# Nanobody variants against a Chitinophagaceae RNA recognition motif-containing protein

The target was an RNA recognition motif-containing protein from Chitinophagaceae.

Target sequence, possibly a single domain: MTIQVHNLSADMTDRQLRKIFETFGVVVTATVSRNQFNGRSNRHGLVEMLKLADGENAINSLDRSIIDGKIISVSVSNEY

Starting nanobody, numbered sequentially along the chain: EVQLVESGGGLVQAGGSLRLSCVASGIIIGNSTYAWYRQPPGNERDWVATILGNLTWYADSVKGRFTVSRDNAKNTLYLQMNSLEPEDTATYYCWDKRYEIWGQGTLVTVSS

Predicted complex (target, then binder):
């Protein structure tokens, strides 16, 4: 299951994003989207979790929560 | 019935400490996101701290003075408040993101 995260803090790293989702299960990948030219965070992330149920639990527990002072949005990434 | 009940508030002098408790009933404290908020008199409710598993985040105004924790065996969340200042005066609320519920609040008054 691939999960998208919006409104991350500007200081959020791939490692921190991974640790957040590792609370819910095995994380395959966790990546903060960054501008290719200056390396600044786009404040968006993608997380791939191994198990569907773990991804669903993560969405239910994290969506609209405050992480590092920001209200984040967490949802299934639409890969039709 | 699902409830969060805060306690431990009271009157304390500046420089003092308090520990707030948030006891859950009807649910089991688990792998949700939990937060403490506070509402100063006549003001909006402000975020104080978040706890998720072993991860914690704090508002800049309380960083280094406040510690959030949980005790799953007692089904309780804690907020340890040290080095209290008059600007910490507020009603403190706990919050469970998964169930989207608030407690009734506990008043903390810090006198100079």
């Amino acid at each position: 299951m691939t999960i998208q995260v919006h409104n991350l803090s500007a200081d959020m790293t791939d490692r921190q994003l991974r640790k957040i989702f590792e609370t819910f299960g095995v994380v395959v990948t966790a990546t903060v989207s960054r501008n290719q030219f200056n390396g600044r965070s786009n404040r968006h992330g993608l997380v791939e979790m191994l198990k569907l149920a773990d991804g669903e639990n993560a969405i239910n527990s994290l969506d609209r929560s405050i992480i590092d002072g920001k209200i984040i949005s967490v949802s299934v990434s639409n890969e039709y | 019935e699902v409830q969060l009940v805060e306690s431990g508030g009271g009157l304390v002098q500046a420089g003092g400490s308090l520990r707030l408790s948030c006891v859950a009933s009807g649910i089991i404290i688990g792998n949700s996101t939990y937060a403490w908020y506070r509402q100063p008199p006549g003001n909006e409710r402000d975020w104080v701290a978040t706890i998720l598993g072993n991860l914690t985040w704090y508002a800049d105004s309380v960083k280094g003075r406040f510690t959030v924790s949980r005790d799953n065996a007692k089904n309780t969340l804690y907020l340890q408040m040290n080095s209290l200042e008059p600007e910490d005066t507020a009603t403190y609320y706990c919050w469970d993101k998964r169930y989207e519920i608030w407690g009734q609040g506990t008043l903390v008054t810090v006198s100079s």

All structures and binding outcomes below were predicted by computation, and none was measured.

## Step 1: L52F

L52, in the binder's CDR2, rested against T23 and F24 on a target helix. Swapping it for phenylalanine was predicted to be severely damaging. The variant could not be placed reliably on the target, so its contacts were unknown. Both side chains are nonpolar, but a rigid ring may have been too bulky for the space that leucine filled.

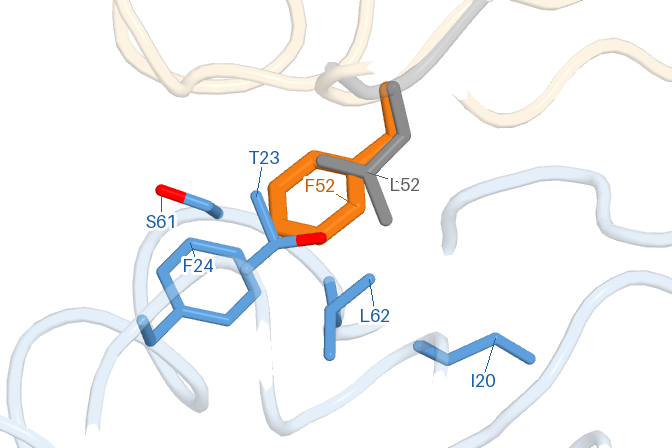
L52F overlaid on the earlier pose near I20, T23 and F24, with the old side chain in gray, the new one in orange and target residues in blue. In every panel, a dashed line is a polar contact in that particular model; the description keeps to bonds found in a majority of the models.

## Step 2: L52S + K97N

Binder L52 touched target T23 and F24. K97, in CDR3, lay along target D63, R64 and S65 and hydrogen-bonded to the D63 backbone, with its positive charge close to that of R64. The double variant was far less likely to bind, by the model, and had no dependable pose. Shortening both side chains may have sacrificed too much contact, although their effects could not be separated.

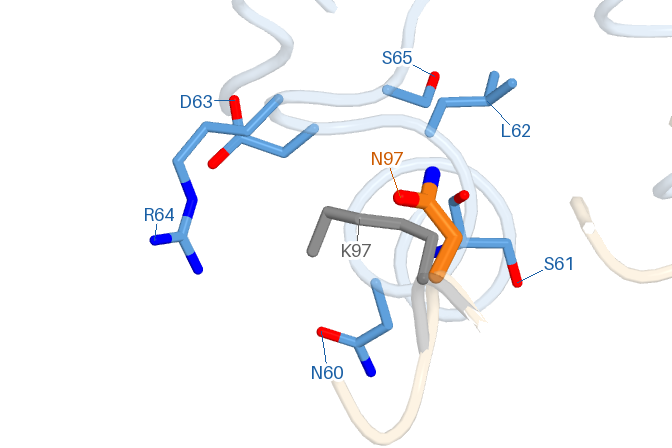
K97N superimposed on the earlier pose beside target D63, R64 and S65.

## Step 3: T33A

T33, in the binder's CDR1, hydrogen-bonded to the backbone of target S61 and leaned on S65. The alanine variant was expected to be a weaker binder, and its position on the target was uncertain. Alanine lacks both the hydroxyl and the methyl branch of threonine, and the loss of either could have mattered.

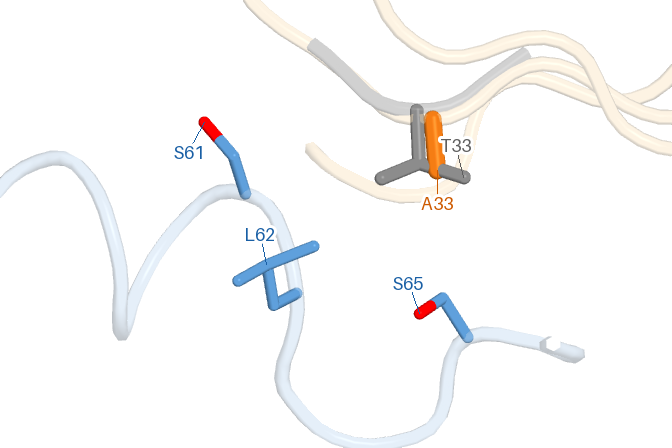
T33A with target S61, L62 and S65.

## Step 4: K97H

Binder K97 bonded to the target's D63 backbone and ran past R64 and S65. Histidine in its place was predicted to strengthen binding, and this variant became the working design.

H97 hydrogen-bonded to the backbones of both D63 and S65 while staying against R64 and S65. Its mostly neutral ring can donate and accept hydrogen bonds, and probably also relieved the repulsion from R64. The gain came even though binder N31 lost a backbone hydrogen bond to target S61 and binder Y37 lost contact with target I66.

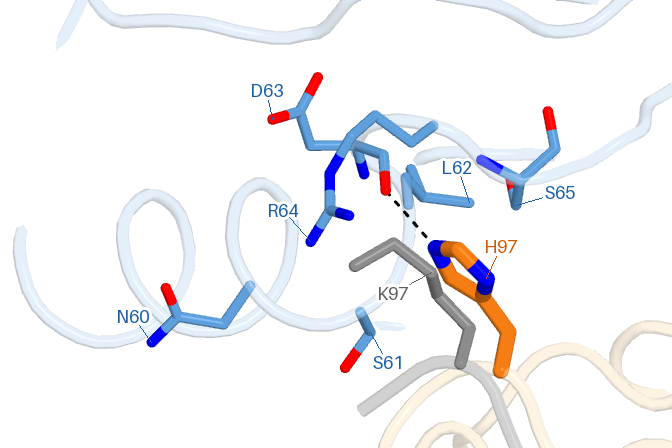
K97H alongside target D63, R64 and S65.

## Step 5: W57V

The binder's CDR2 residue W57 spanned target I20, I67 and D68, bridging a helix and the end of a strand. With valine there, the design was expected to be a much weaker binder. No trustworthy complex emerged. Valine is hydrophobic but was probably too small to cover both isoleucines as the broad indole ring had.

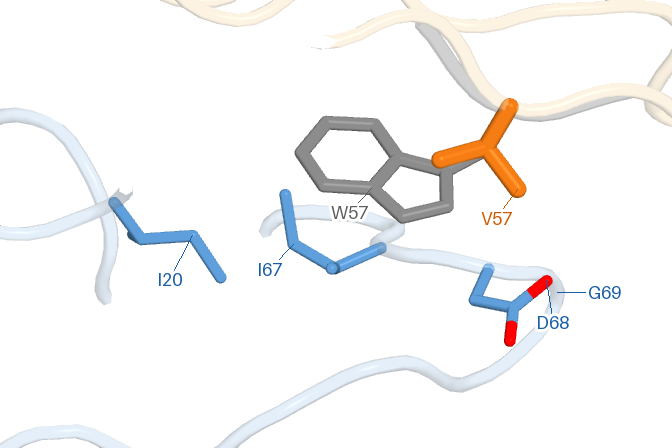
W57V laid over the earlier pose near target I20, I67 and D68.

## Step 6: L52T

In the working design, binder L52 sat against target I20 and T23. The swap to threonine was predicted to weaken binding sharply and left the binding mode unresolved. Threonine is shorter and partly polar, so it likely matched this largely nonpolar helix face less well.

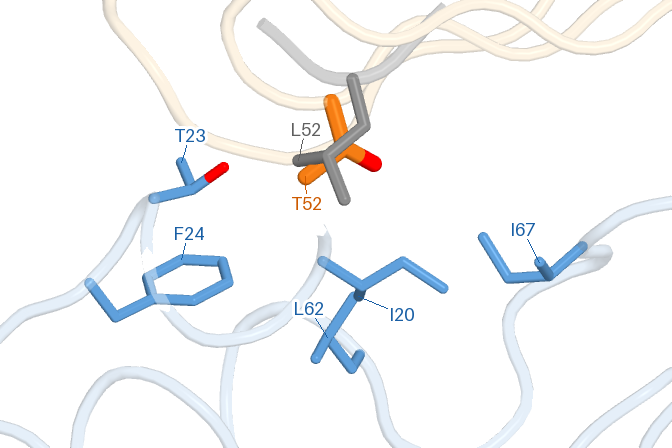
L52T near target I20, T23 and F24.

## Step 7: H97D

Binder H97 hydrogen-bonded to the target backbone at D63 and S65 and touched R64. Aspartate was predicted to be highly damaging, and the model could not settle on a pose. Pairing with R64 might have seemed attractive, but a carboxylate cannot donate hydrogen bonds to backbone carbonyls, and it may also have been repelled by D63.

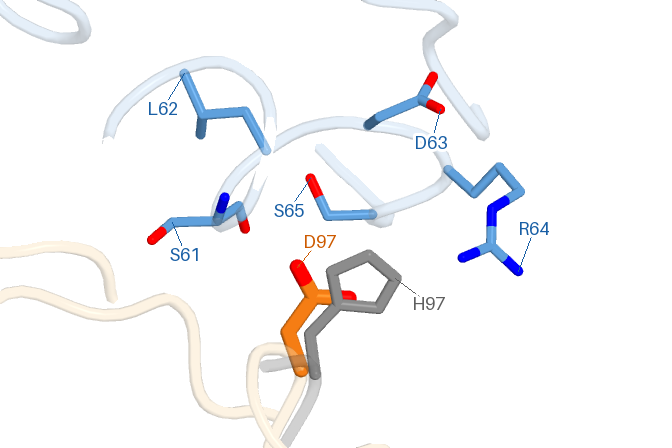
H97D overlaid on the earlier pose with target D63, R64 and S65.

## Step 8: W57N + E100L

Binder W57 covered target I20, I67 and D68, while E100 in CDR3 formed a salt bridge with target R64. Together, the swaps made the design far less likely to bind, by the model, with no reliable placement. They removed a large aromatic surface and a charge pair at once. Given step 5, losing tryptophan could have been enough, so the value of E100 remained open.

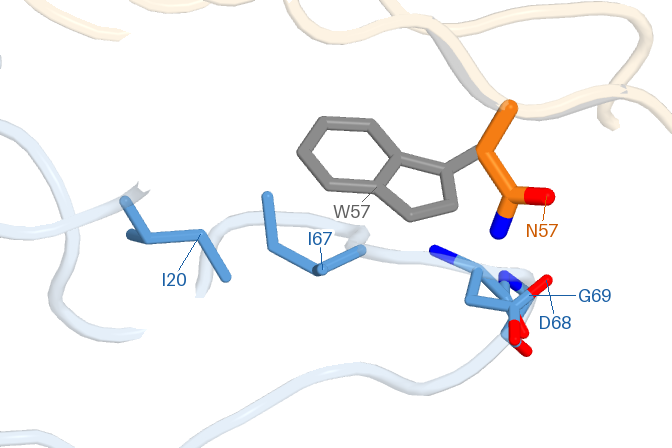
W57N superimposed on the earlier pose beside target I20, I67 and D68.

## Step 9: L52R + W57E

Binder L52 contacted target I20 and T23, and W57 contacted I20, I67 and D68. This pair of swaps was predicted to weaken binding greatly. The resulting complex was too uncertain to read. Charged groups would be costly to bury against the isoleucines, and E57 may have been repelled by target D68, but neither swap was isolated.

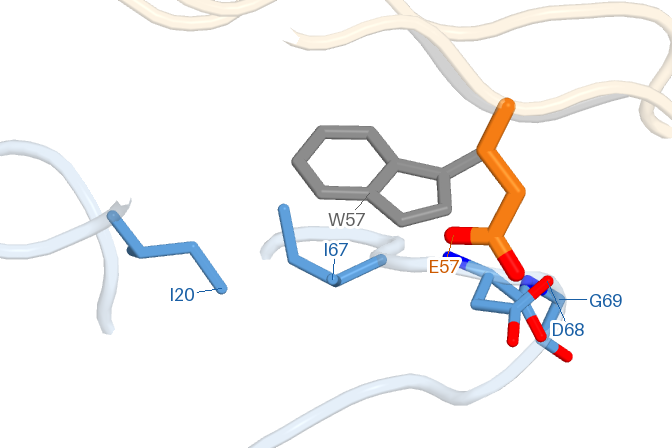
W57E laid over the earlier pose among target I20, I67, D68 and G69.

## Step 10: L52Q

Binder L52, still against target I20 and T23, was swapped for glutamine. A much weaker binder was expected, and no convincing pose was found. Glutamine is close to leucine in size, which suggested that the site needed nonpolar character as well as a suitable volume.

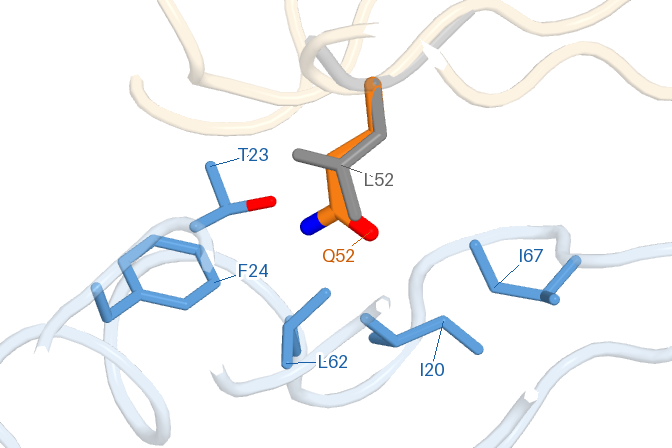
L52Q overlaid on the earlier pose near target I20, T23 and F24.

## Step 11: W57R + H97Q

Binder W57 lay over target I20, I67 and D68, and H97 bonded to the backbone of D63 and S65. The combination was predicted to be strongly damaging, leaving the binder's position in doubt. Arginine could in principle pair with D68, and glutamine can form hydrogen bonds. One or both of these flexible side chains probably failed to replace the flat ring that had been there.

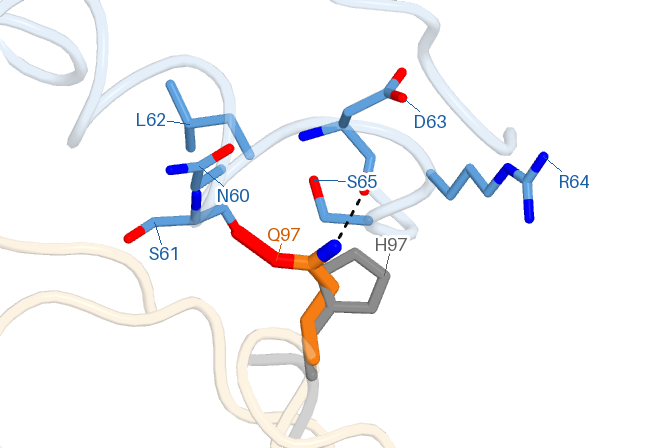
H97Q with target D63, R64 and S65.

## Step 12: G53A + Y58L

Neither G53 nor Y58, both in the binder's CDR2, made lasting contact with the target. The two swaps together were predicted to be advantageous and were carried into the working design.

A53 now touched target T23, whereas L58 still had no consistent partner. The added methyl group may have extended contact with the helix or stiffened the loop. An indirect effect of L58 was also possible, so neither swap could take the credit alone.

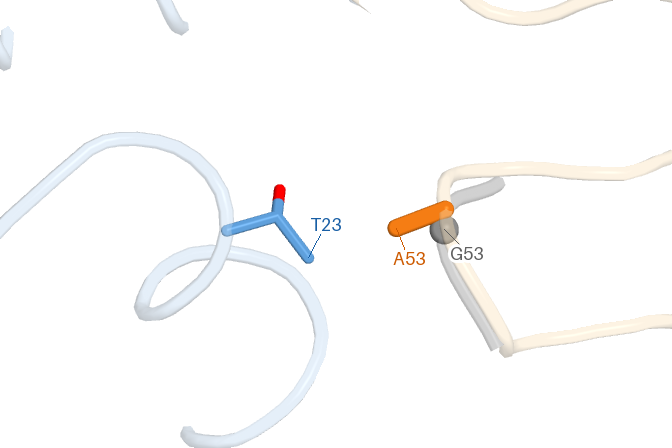
G53A next to target T23.

## Step 13: A53F + L55F

Binder A53 touched target T23, and L55, also in CDR2, rested on K19 and I20 of the same helix. By the model, the variant with both phenylalanines was much less likely to bind. It could not be positioned with any certainty. Either ring, or both, may have crowded a loop that already lay close to the helix.

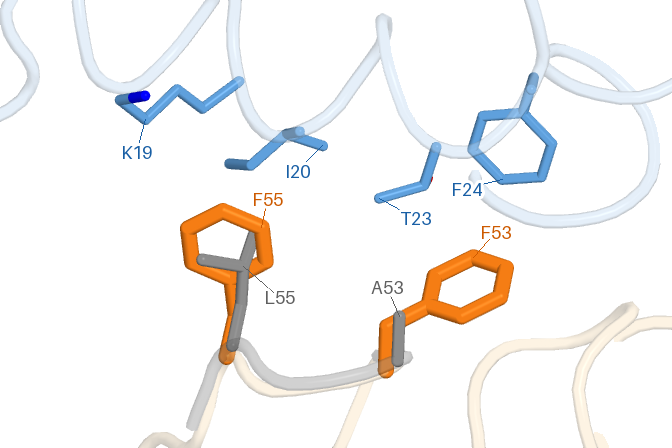
A53F + L55F near target K19, I20, T23 and F24.

## Step 14: S32G + T33S

Binder S32, in CDR1, had no regular target contact, while T33 bonded to the target's S61 backbone and touched S65. The swaps were predicted to weaken binding substantially, and the pose became unreliable. Serine kept a hydroxyl at position 33 but lacked the methyl group, hinting that side-chain bulk mattered there. Glycine could equally have loosened the loop.

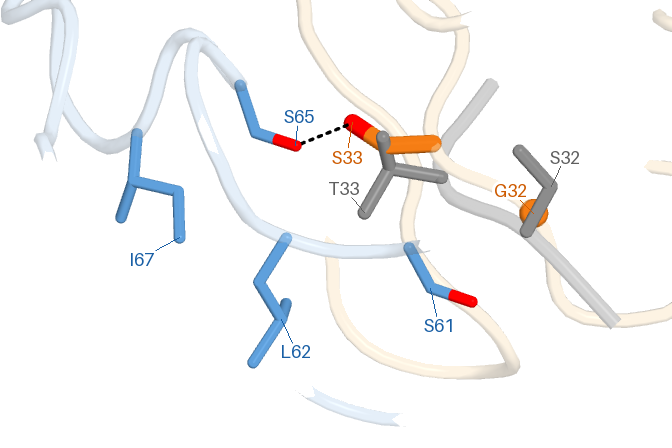
S32G + T33S with target S61, L62, S65 and I67.

## Step 15: S32R + L52H

Binder S32 lacked a stable partner, and L52 now lay against target I20 and F24. This variant was expected to be a far weaker binder and yielded no credible complex. A polar ring at position 52 probably suited these hydrophobic residues poorly, in line with earlier swaps there. The contribution of R32 could not be determined.

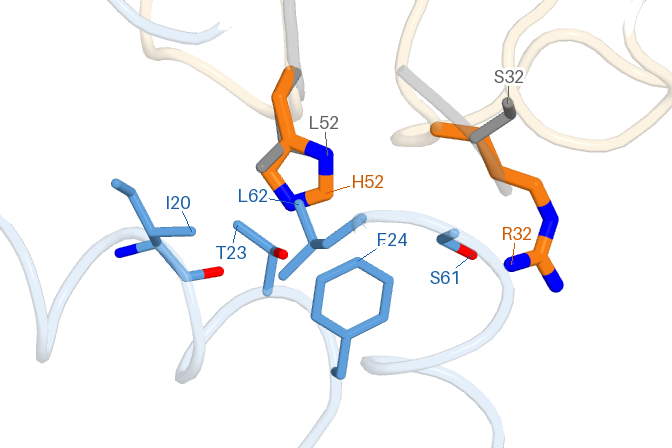
S32R + L52H superimposed on the earlier pose near target I20, T23, F24 and S61.

## Step 16: L55F

Binder L55, in contact with target K19 and I20, was swapped for phenylalanine while A53 stayed in place. The single swap was predicted to be very damaging. F55 touched the same target residues, so the contacts did not explain the loss. A poorer shape fit was one possibility, and this swap alone could have accounted for step 13.

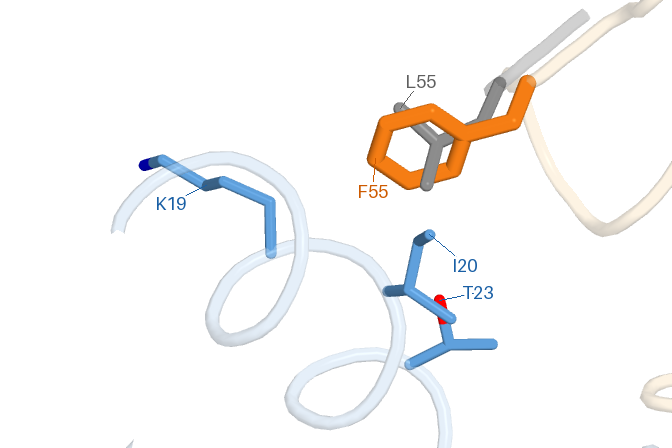
L55F beside target K19, I20 and T23.

## Step 17: L52S

Binder L52, against target I20 and F24, was swapped for serine with no accompanying change. The model rated the variant far less likely to bind and gave it no firm placement. A small polar side chain probably left the hydrophobic patch unfilled. The result also suggested that L52S could have explained step 2 without any harm from K97N.

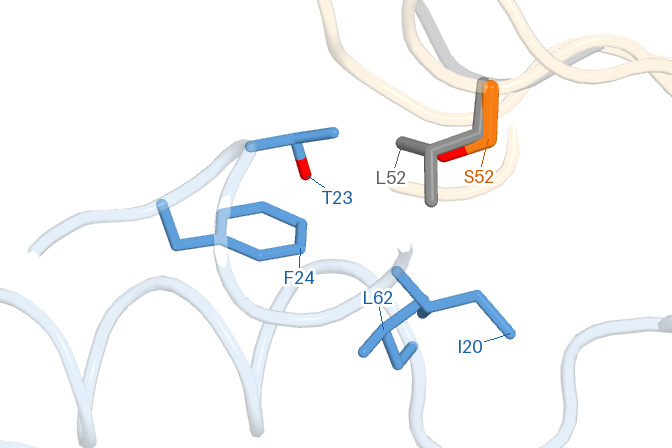
L52S laid over the earlier pose near target I20, T23, F24 and L62.

## Step 18: T33S + H97K

Binder T33 bonded to the target's S61 backbone and touched S65, and H97 bonded to the backbone of D63 and S65. A large weakening of binding was predicted for the pair, with no dependable pose. Lysine reversed the swap from step 4 and presumably restored the repulsion from target R64. Losing the methyl group at position 33 may have added to the cost.

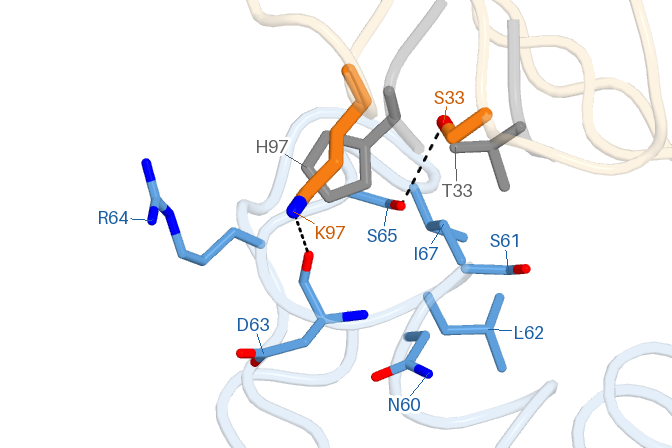
T33S + H97K with target S61, D63, R64, S65 and I67.

## Step 19: T33V

Binder T33, hydrogen-bonded to the target's S61 backbone and touching S65, was swapped for valine. This variant was expected to be a much stronger binder and became the working design.

V33 gave up the hydrogen bond, stayed against S65 and gained contact with target I67. Valine has nearly the shape of threonine, with a methyl in place of the hydroxyl. The site therefore appeared to reward a branched, nonpolar side chain more than a hydrogen bond, consistent with the poorer predictions for variants carrying the smaller alanine or serine.

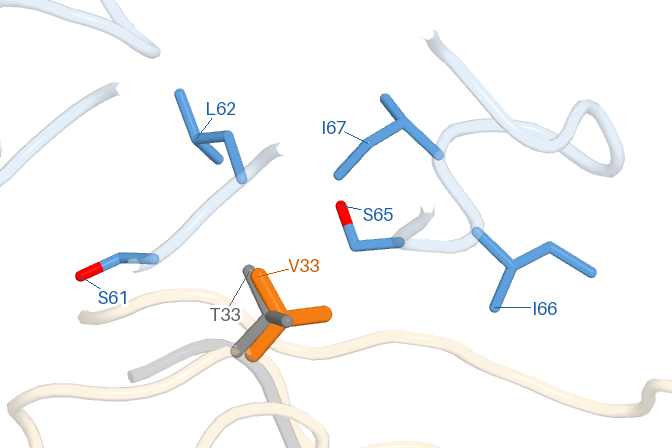
T33V near target S61, S65 and I67.

## Final design

The best design overall carried T33V + G53A + Y58L + K97H. It was expected to be a much stronger binder than the starting nanobody, and its interface was modelled with confidence.

Final sequence: EVQLVESGGGLVQAGGSLRLSCVASGIIIGNSVYAWYRQPPGNERDWVATILANLTWLADSVKGRFTVSRDNAKNTLYLQMNSLEPEDTATYYCWDHRYEIWGQGTLVTVSS

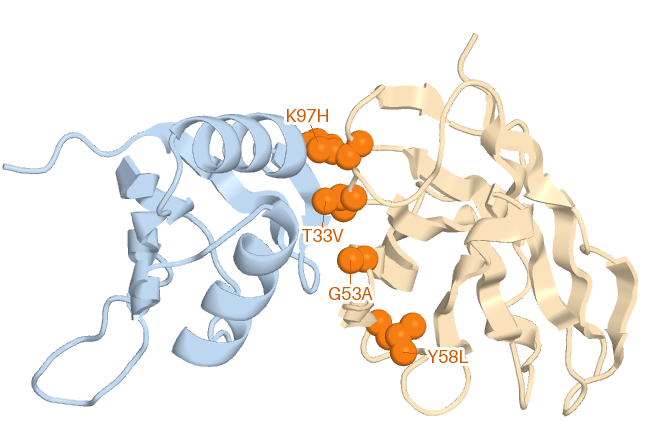
The final complex, with the target in pale blue, the binder in pale orange and side chains that differ from the start as orange spheres.

## What the predictions favored for this target

On the target's helix, the predictions favored closely fitting hydrophobic side chains: binder L52 against T23 and F24, and L55 against K19 and I20. Binder W57 linked I20 to I67 and D68 and appeared to need its large aromatic surface, while the small, branched V33 suited S65 and I67. A53 and L58 were favored only as a pair, and neither made a steady contact in the final complex.

Along the target's loop and strand from D63 to S65, the predictions favored histidine at binder position 97, probably because it bonded to the backbone without setting a positive charge against R64. The interface also included the salt bridge from binder E100 to R64, a hydrogen bond from binder T50 to the I66 backbone, and framework W47 against I66, D68 and G69. None of those binder residues was varied alone.

The predictions argued against polar or charged residues at binder position 52, phenylalanine at 52 or 55, replacing the tryptophan at 57, shrinking the side chain at 33, and lysine or aspartate at 97.